Target, a PEP-CTERM sorting domain-containing protein from the Alteromonas/Salinimonas group: MDIKALVAFAALFLSAQANANFITNGDFQTCDFSGWSLDSDGFGAPADTSDFAIVDNAGQCSAQLSTNNLIPDGISNSLFTQLNLSGVANGTKLDLSFDWLFSGFDLQSDDFSDAFFVLLNNGIDVETLLFGYEDGSGTFSTQIDNTYDGYYLEFMLAPGYNIESFSSTFTFDNVSLTESADVPAPQTSLLLALGLGVLALRRKHVAK

Starting binder, a 72-residue minibinder: DEEKEFRNKVLKKFKEKYSPEVLNPSFIKFLKAIILLAFAKGIDKEKIEKVLEQYAEADEREVEKKKDDDDD

Here is the predicted structure of the unmutated complex.
Amino acid sequence: MDIKALVAFAALFLSAQANANFITNGDFQTCDFSGWSLDSDGFGAPADTSDFAIVDNAGQCSAQLSTNNLIPDGISNSLFTQLNLSGVANGTKLDLSFDWLFSGFDLQSDDFSDAFFVLLNNGIDVETLLFGYEDGSGTFSTQIDNTYDGYYLEFMLAPGYNIESFSSTFTFDNVSLTESADVPAPQTSLLLALGLGVLALRRKHVAK
Amino acid sequence: DEEKEFRNKVLKKFKEKYSPEVLNPSFIKFLKAIILLAFAKGIDKEKIEKVLEQYAEADEREVEKKKDDDDD
């Protein structure tokens, strides 16, 4: 048995022991919206879903919102998923993160441009995590706790005031919600795997 | 802070003017988001309120369309 193959195999197991992700299909590996709900204007999924797209870039699928079909009387398009934190102990902290990209064609427009929002929403309380109205991209990270059990995590694109030429897009991916690092990590397994690897390498190299 | 005071004042005013069907949770979510955006861009409060009334009237038309579709 090759010692290098054993160390690589152990590393794969250590990687597989990452914290459970509370977001279903947050990386959009299914290349569809499984685990997510669509909403137009608060009336649920529209008949024409072309404003809700999966963007495939060399096998890397991401979610994209646009505003093309909101034209008649639209106020927003959203993709959202419900947080189920009922199994999480009170006071537990969770790390929320996602990658995002906003592209607005009307950047020099009037007072009310297209805008994107990321919300925690339970139908009564709305908390804005991130919003913007200028072209940009990044990785957003924050910490929440288990009191957000039952909230919807919502990615929203709203058209601006004079919507006659809107064509903005809001793209997001790698939506992740995991318990923060104070959960017992597989650090003991990592140290044991590294220790076993070092001992195996020392046996091979003890030719002095 | 000033944004939260304005938001609460507008919502109170709108609850007196518009029905709960018009001021549904999705529309209230949208109003709060637009007010936050408008304050971030420094838009005048009188213009903000005028635009929000236009959104409320548009939502009222959508509610009336849904009511007509659901009647009978």

The target site spans strands bearing Phe117, Leu119, Thr128, Phe131, Glu154 and Met156, and nearby loops that mix aspartates with hydrophobic residues such as Phe43, Ile75 and Phe112. All structures and effects here are computed, with each design judged at its predicted interface. Each candidate is made from, and compared with, the best design so far, called the baseline.

## Candidate 1: A40F and Y55L

A40F in helix 2 with Y55L in helix 3 scores below the starting design. One adds an aromatic ring and the other removes one. Neither design docks with confidence, so contacts cannot explain the difference.

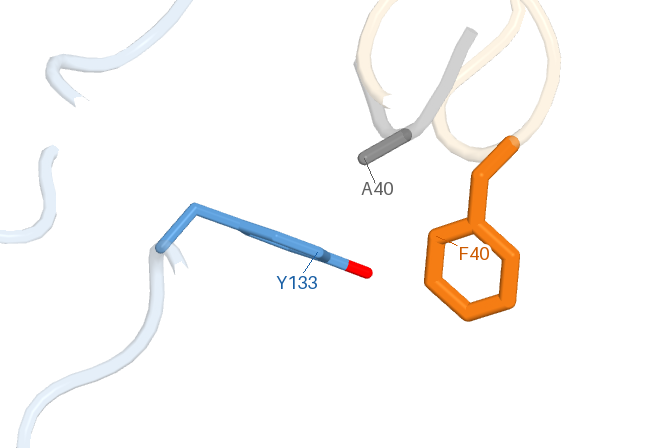
A40F near target Tyr133, old binder overlaid on the new pose, with the old side chain gray, the new orange and target residues blue. These views use one predicted model apiece and draw its polar contacts as dashes; only those that persist from model to model count as bonds in the text.

## Candidate 2: A33Y and L37W

Together, A33Y and L37W are predicted to bind worse. Both put large aromatics on helix 2, but the binder's placement stays uncertain.

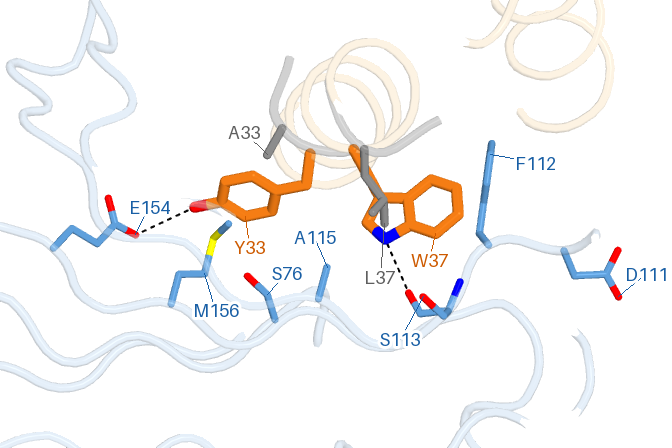
A33Y and L37W with target residues including Phe112, Ala115 and Met156.

## Candidate 3: P25A

P25A is expected to hurt. Alanine frees the backbone that proline constrains in helix 2, and there is still no reliable pose to interpret.

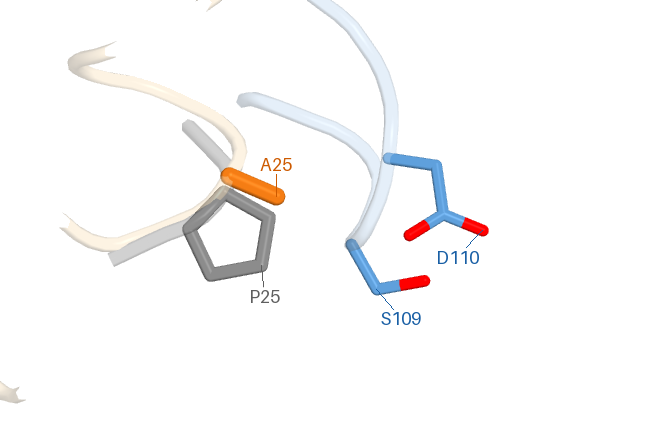
P25A near target Ser109 and Asp110, old binder overlaid on the new pose.

## Candidate 4: I43W

With I43W, predicted affinity falls. This bulkier side chain in a binder loop leaves the docking unresolved.

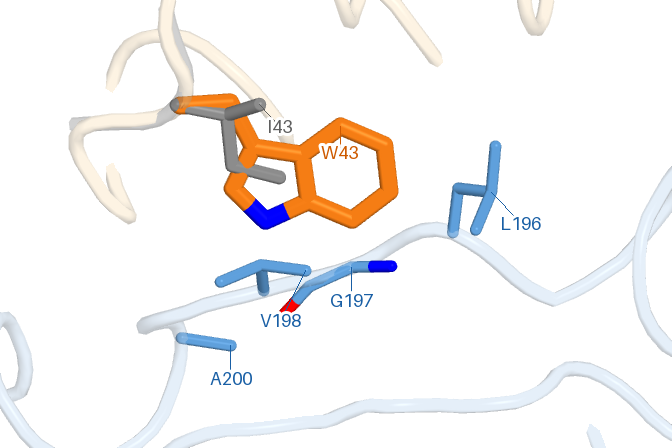
I43W near target Leu196, Gly197, Val198 and Ala200, old binder overlaid on the new pose.

## Candidate 5: K29R and L36S

K29R plus L36S scores below the baseline, which remains the starting design. The pair keeps a positive charge and removes a hydrophobic side chain on helix 2, again without a dependable pose.

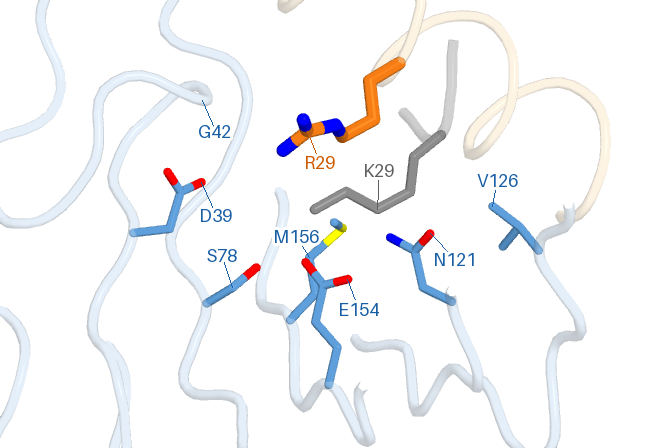
K29R with target residues including Val126, Glu154 and Met156.

## Candidate 6: F30L and D59Y

F30L with D59Y is predicted to bind far better, and a confident pose appears. Leu30 in helix 2 rests against target Ile75. Tyr59 in helix 3 contacts target Phe43 and Ile75 and hydrogen bonds to the backbone of target Asp41.

Replacing a carboxylate with tyrosine plausibly suits this acidic yet partly hydrophobic patch, though neither mutation is tested alone. Both enter the baseline.

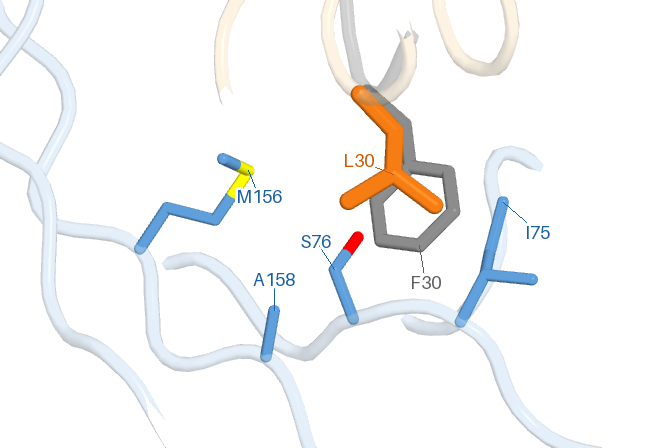
F30L with target Ile75, Ser76, Met156 and Ala158.

## Candidate 7: K29P and L36K

Predicted affinity falls sharply with K29P and L36K. In the baseline, Lys29 lies across target Leu119, Val126 and Met156 and forms a salt bridge with Glu154, while Leu36 covers target Thr128 and Phe131. The candidate no longer docks confidently. Either a proline distorting helix 2 or a charge on a hydrophobic contact could be responsible.

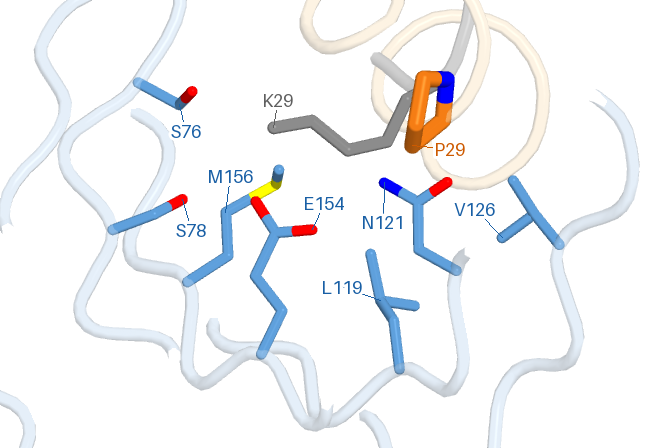
K29P with target residues including Leu119, Val126, Glu154 and Met156.

## Candidate 8: S26K

S26K is expected to reduce affinity greatly. Ser26 in helix 2 only grazes target Asp39 and Gly42, whereas lysine forms a salt bridge with Asp39 and hydrogen bonds to target Ser76 and Ser78.

However, binder Lys29 loses target Met156, Ile48 loses target Phe112, and Tyr59 loses target Phe43. The long side chain may gain its polar contacts at the expense of the wider fit.

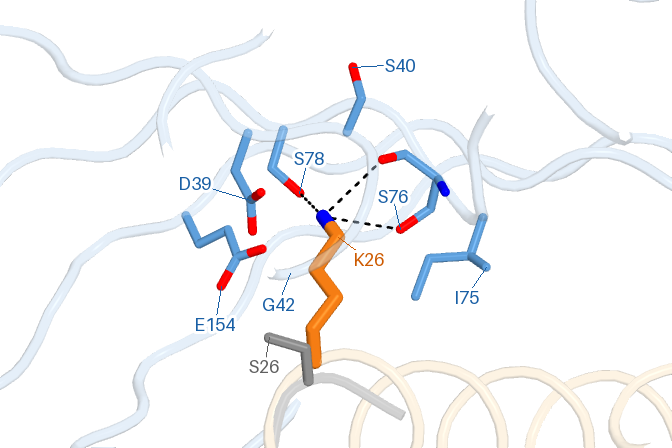
S26K with target residues including Asp39, Ser76 and Ser78.

## Candidate 9: K29G

K29G scores far below the baseline. Glycine just brushes target Asn121 and Val126, giving up lysine's packing and its salt bridge to Glu154. Binder Tyr55 also loses a hydrogen bond to the backbone of target Tyr161. Lysine probably fits because its hydrocarbon stem covers nonpolar residues while its tip meets the acid; glycine may also weaken the helix.

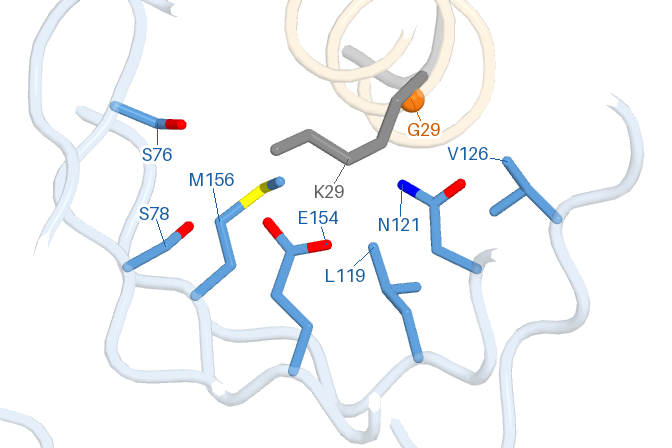
K29G with target residues including Leu119, Asn121, Val126 and Glu154.

## Candidate 10: A33N

A33N is expected to enhance affinity. Ala33 in helix 2 touches target Phe117; asparagine keeps that contact, reaches Met156 and hydrogen bonds to Thr128. A small amide seems to fill the space while finding a polar partner.

Elsewhere, binder Lys66 gains a salt bridge with target Asp41, while Leu37, Lys41 and Ile48 of the binder shed contacts. A33N joins the baseline.

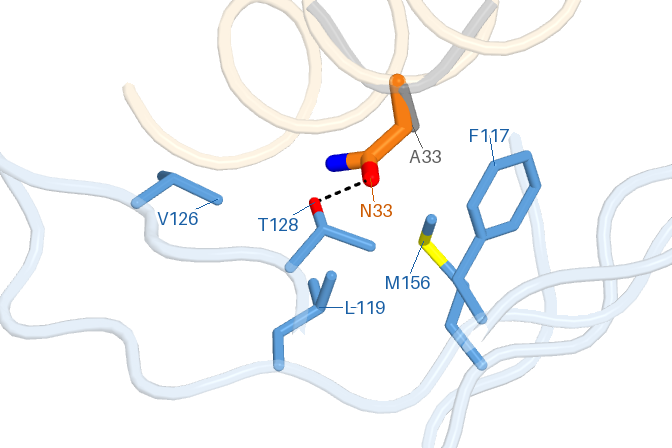
A33N with target residues including Phe117, Thr128 and Met156.

## Candidate 11: A40L

A40L is predicted to bind much worse. Ala40 in helix 2 sits against target Phe131, and with leucine the pose becomes unreliable. There may be room for little more than a methyl group.

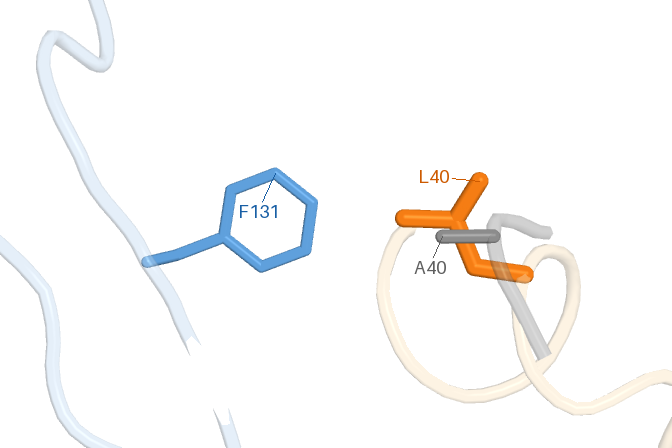
A40L with target Phe131.

## Candidate 12: K66R

K66R is expected to hurt. Lys66 in helix 3 touches target Phe43 and forms a salt bridge with Asp41; arginine keeps only the Phe43 contact. Gains elsewhere, including binder Leu37 on target Ala115, do not compensate. The charge is unchanged, so arginine's broader tip may simply be harder to position.

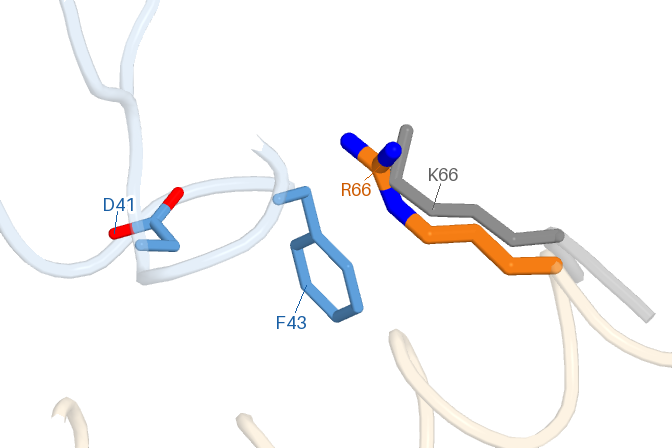
K66R with target Asp41 and Phe43.

## Candidate 13: L37P and E62D

Combining L37P and E62D scores far below the baseline. Leu37 in helix 2 had nestled among target Phe117, Phe131 and Tyr133, while Glu62 in helix 3 hardly reached target Asp73. No trustworthy pose remains. Proline is the likelier cause, since it removes aromatic packing and disrupts helices, but the mutations are not separated.

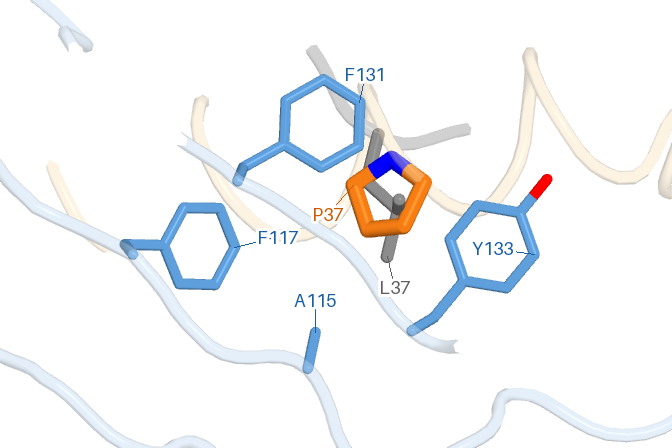
L37P with target Ala115, Phe117, Phe131 and Tyr133.

## Candidate 14: I34V

I34V brings a large fall in predicted affinity. Both side chains contact target Phe112 from helix 2, and the only contact lost is between binder Val63 and target Phe43. The shorter valine may pack less snugly, but the contacts do not explain so large an effect.

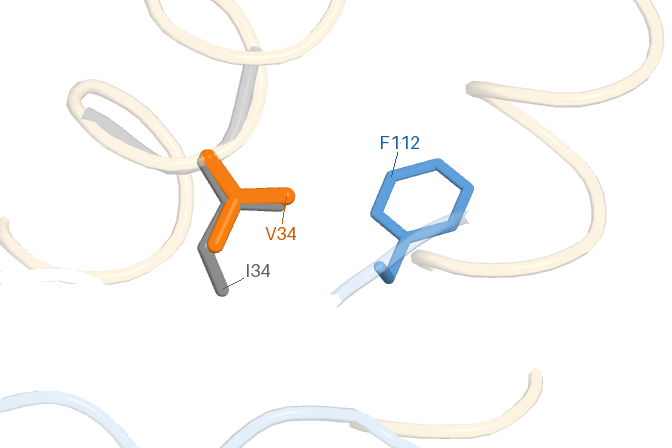
I34V with target Phe112.

## Candidate 15: E62I

With E62I, predicted affinity rises. Glutamate made only glancing contact with target Asp73, whereas isoleucine packs against Asp73 and Gly74. Removing a negative charge beside this acidic loop probably contributes.

Binder Lys65 and Lys47 gain salt bridges to target Asp73 and Asp110, respectively, although binder Phe27 and Lys66 lose some packing. E62I is carried into the baseline.

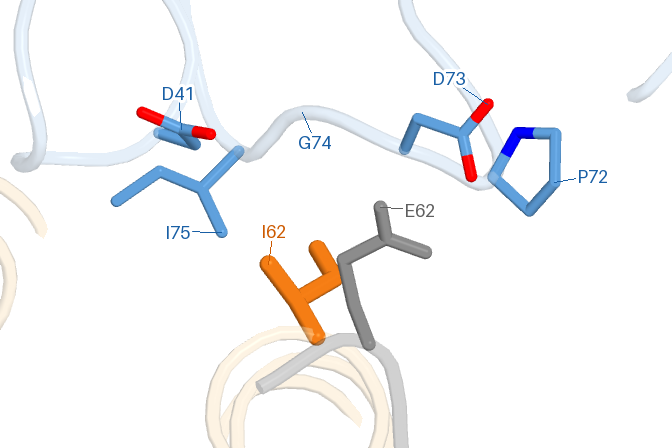
E62I with target residues including Asp73, Gly74 and Ile75.

## Candidate 16: Q54Y

Q54Y scores about level with the baseline and is not kept. Glutamine and tyrosine both lean on target Tyr161 from helix 3, so the ring apparently adds little.

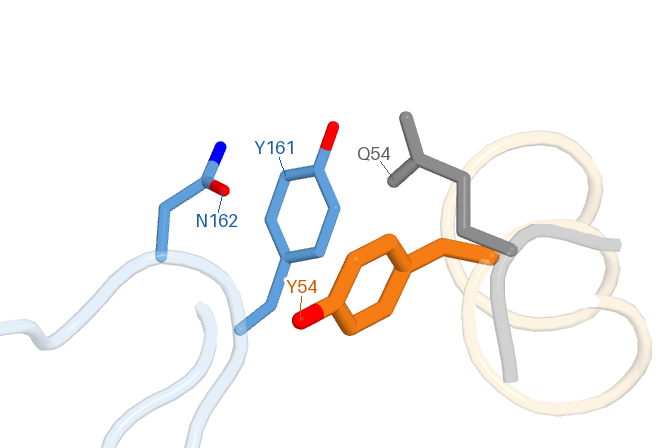
Q54Y with target Tyr161 and Asn162.

## Candidate 17: I34M

I34M leaves predicted affinity essentially unchanged and is not adopted. Methionine maintains the contact with target Phe112, though binder Leu37 loses target Phe131 and Lys47 loses its bridge to target Asp110. Alongside I34V, this suggests that position 34 needs sufficient hydrophobic reach more than a particular shape.

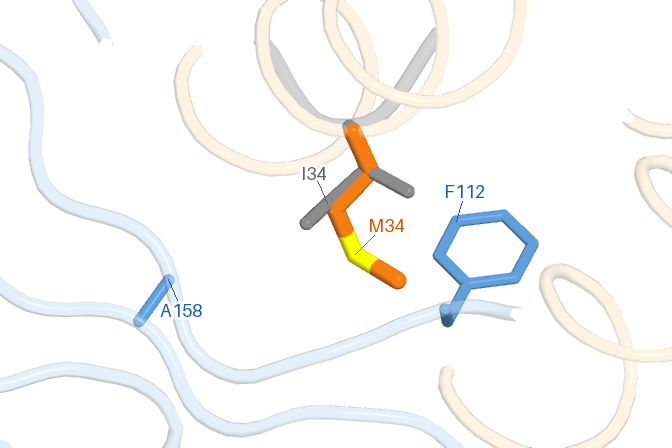
I34M with target Phe112 and Ala158.

## What the predictions favor

The best design is candidate 15, carrying F30L, A33N, D59Y and E62I. It docks confidently and is predicted to bind far better than the start.

Final binder: DEEKEFRNKVLKKFKEKYSPEVLNPSFIKLLKNIILLAFAKGIDKEKIEKVLEQYAEAYERIVEKKKDDDDD

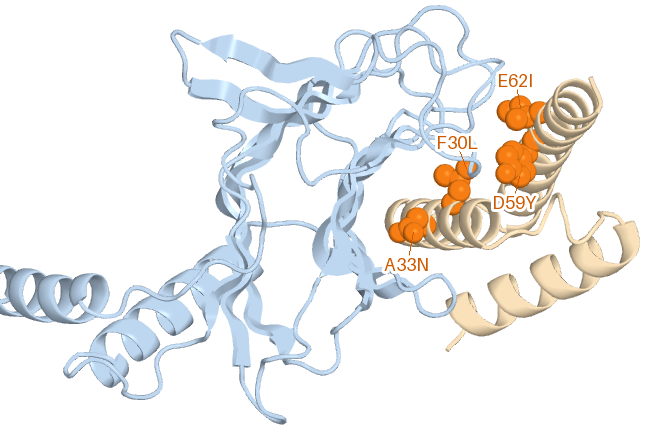
The final complex, target pale blue and binder pale orange, with side chains that differ from the start as orange spheres.

On helix 2, the predictions favor lysine at 29 for target Glu154 and its hydrophobic neighbors, and asparagine at 33 for target Thr128. Nonpolar side chains surround them: Leu30 on target Ile75 and Met156, isoleucine or methionine at 34 on target Phe112, and Leu36, Leu37 and a small Ala40 around target Phe131.

On helix 3, they favor Tyr59, introduced together with Leu30, and uncharged Ile62 against the target loops. Binder lysines at 47, 65 and 66 pair with target aspartates.

They argue against proline or glycine at the contacting helix 2 positions tried, extra bulk at 40, a shorter side chain at 34, arginine at 66, and lysine at 26, where new polar contacts come with lost packing elsewhere.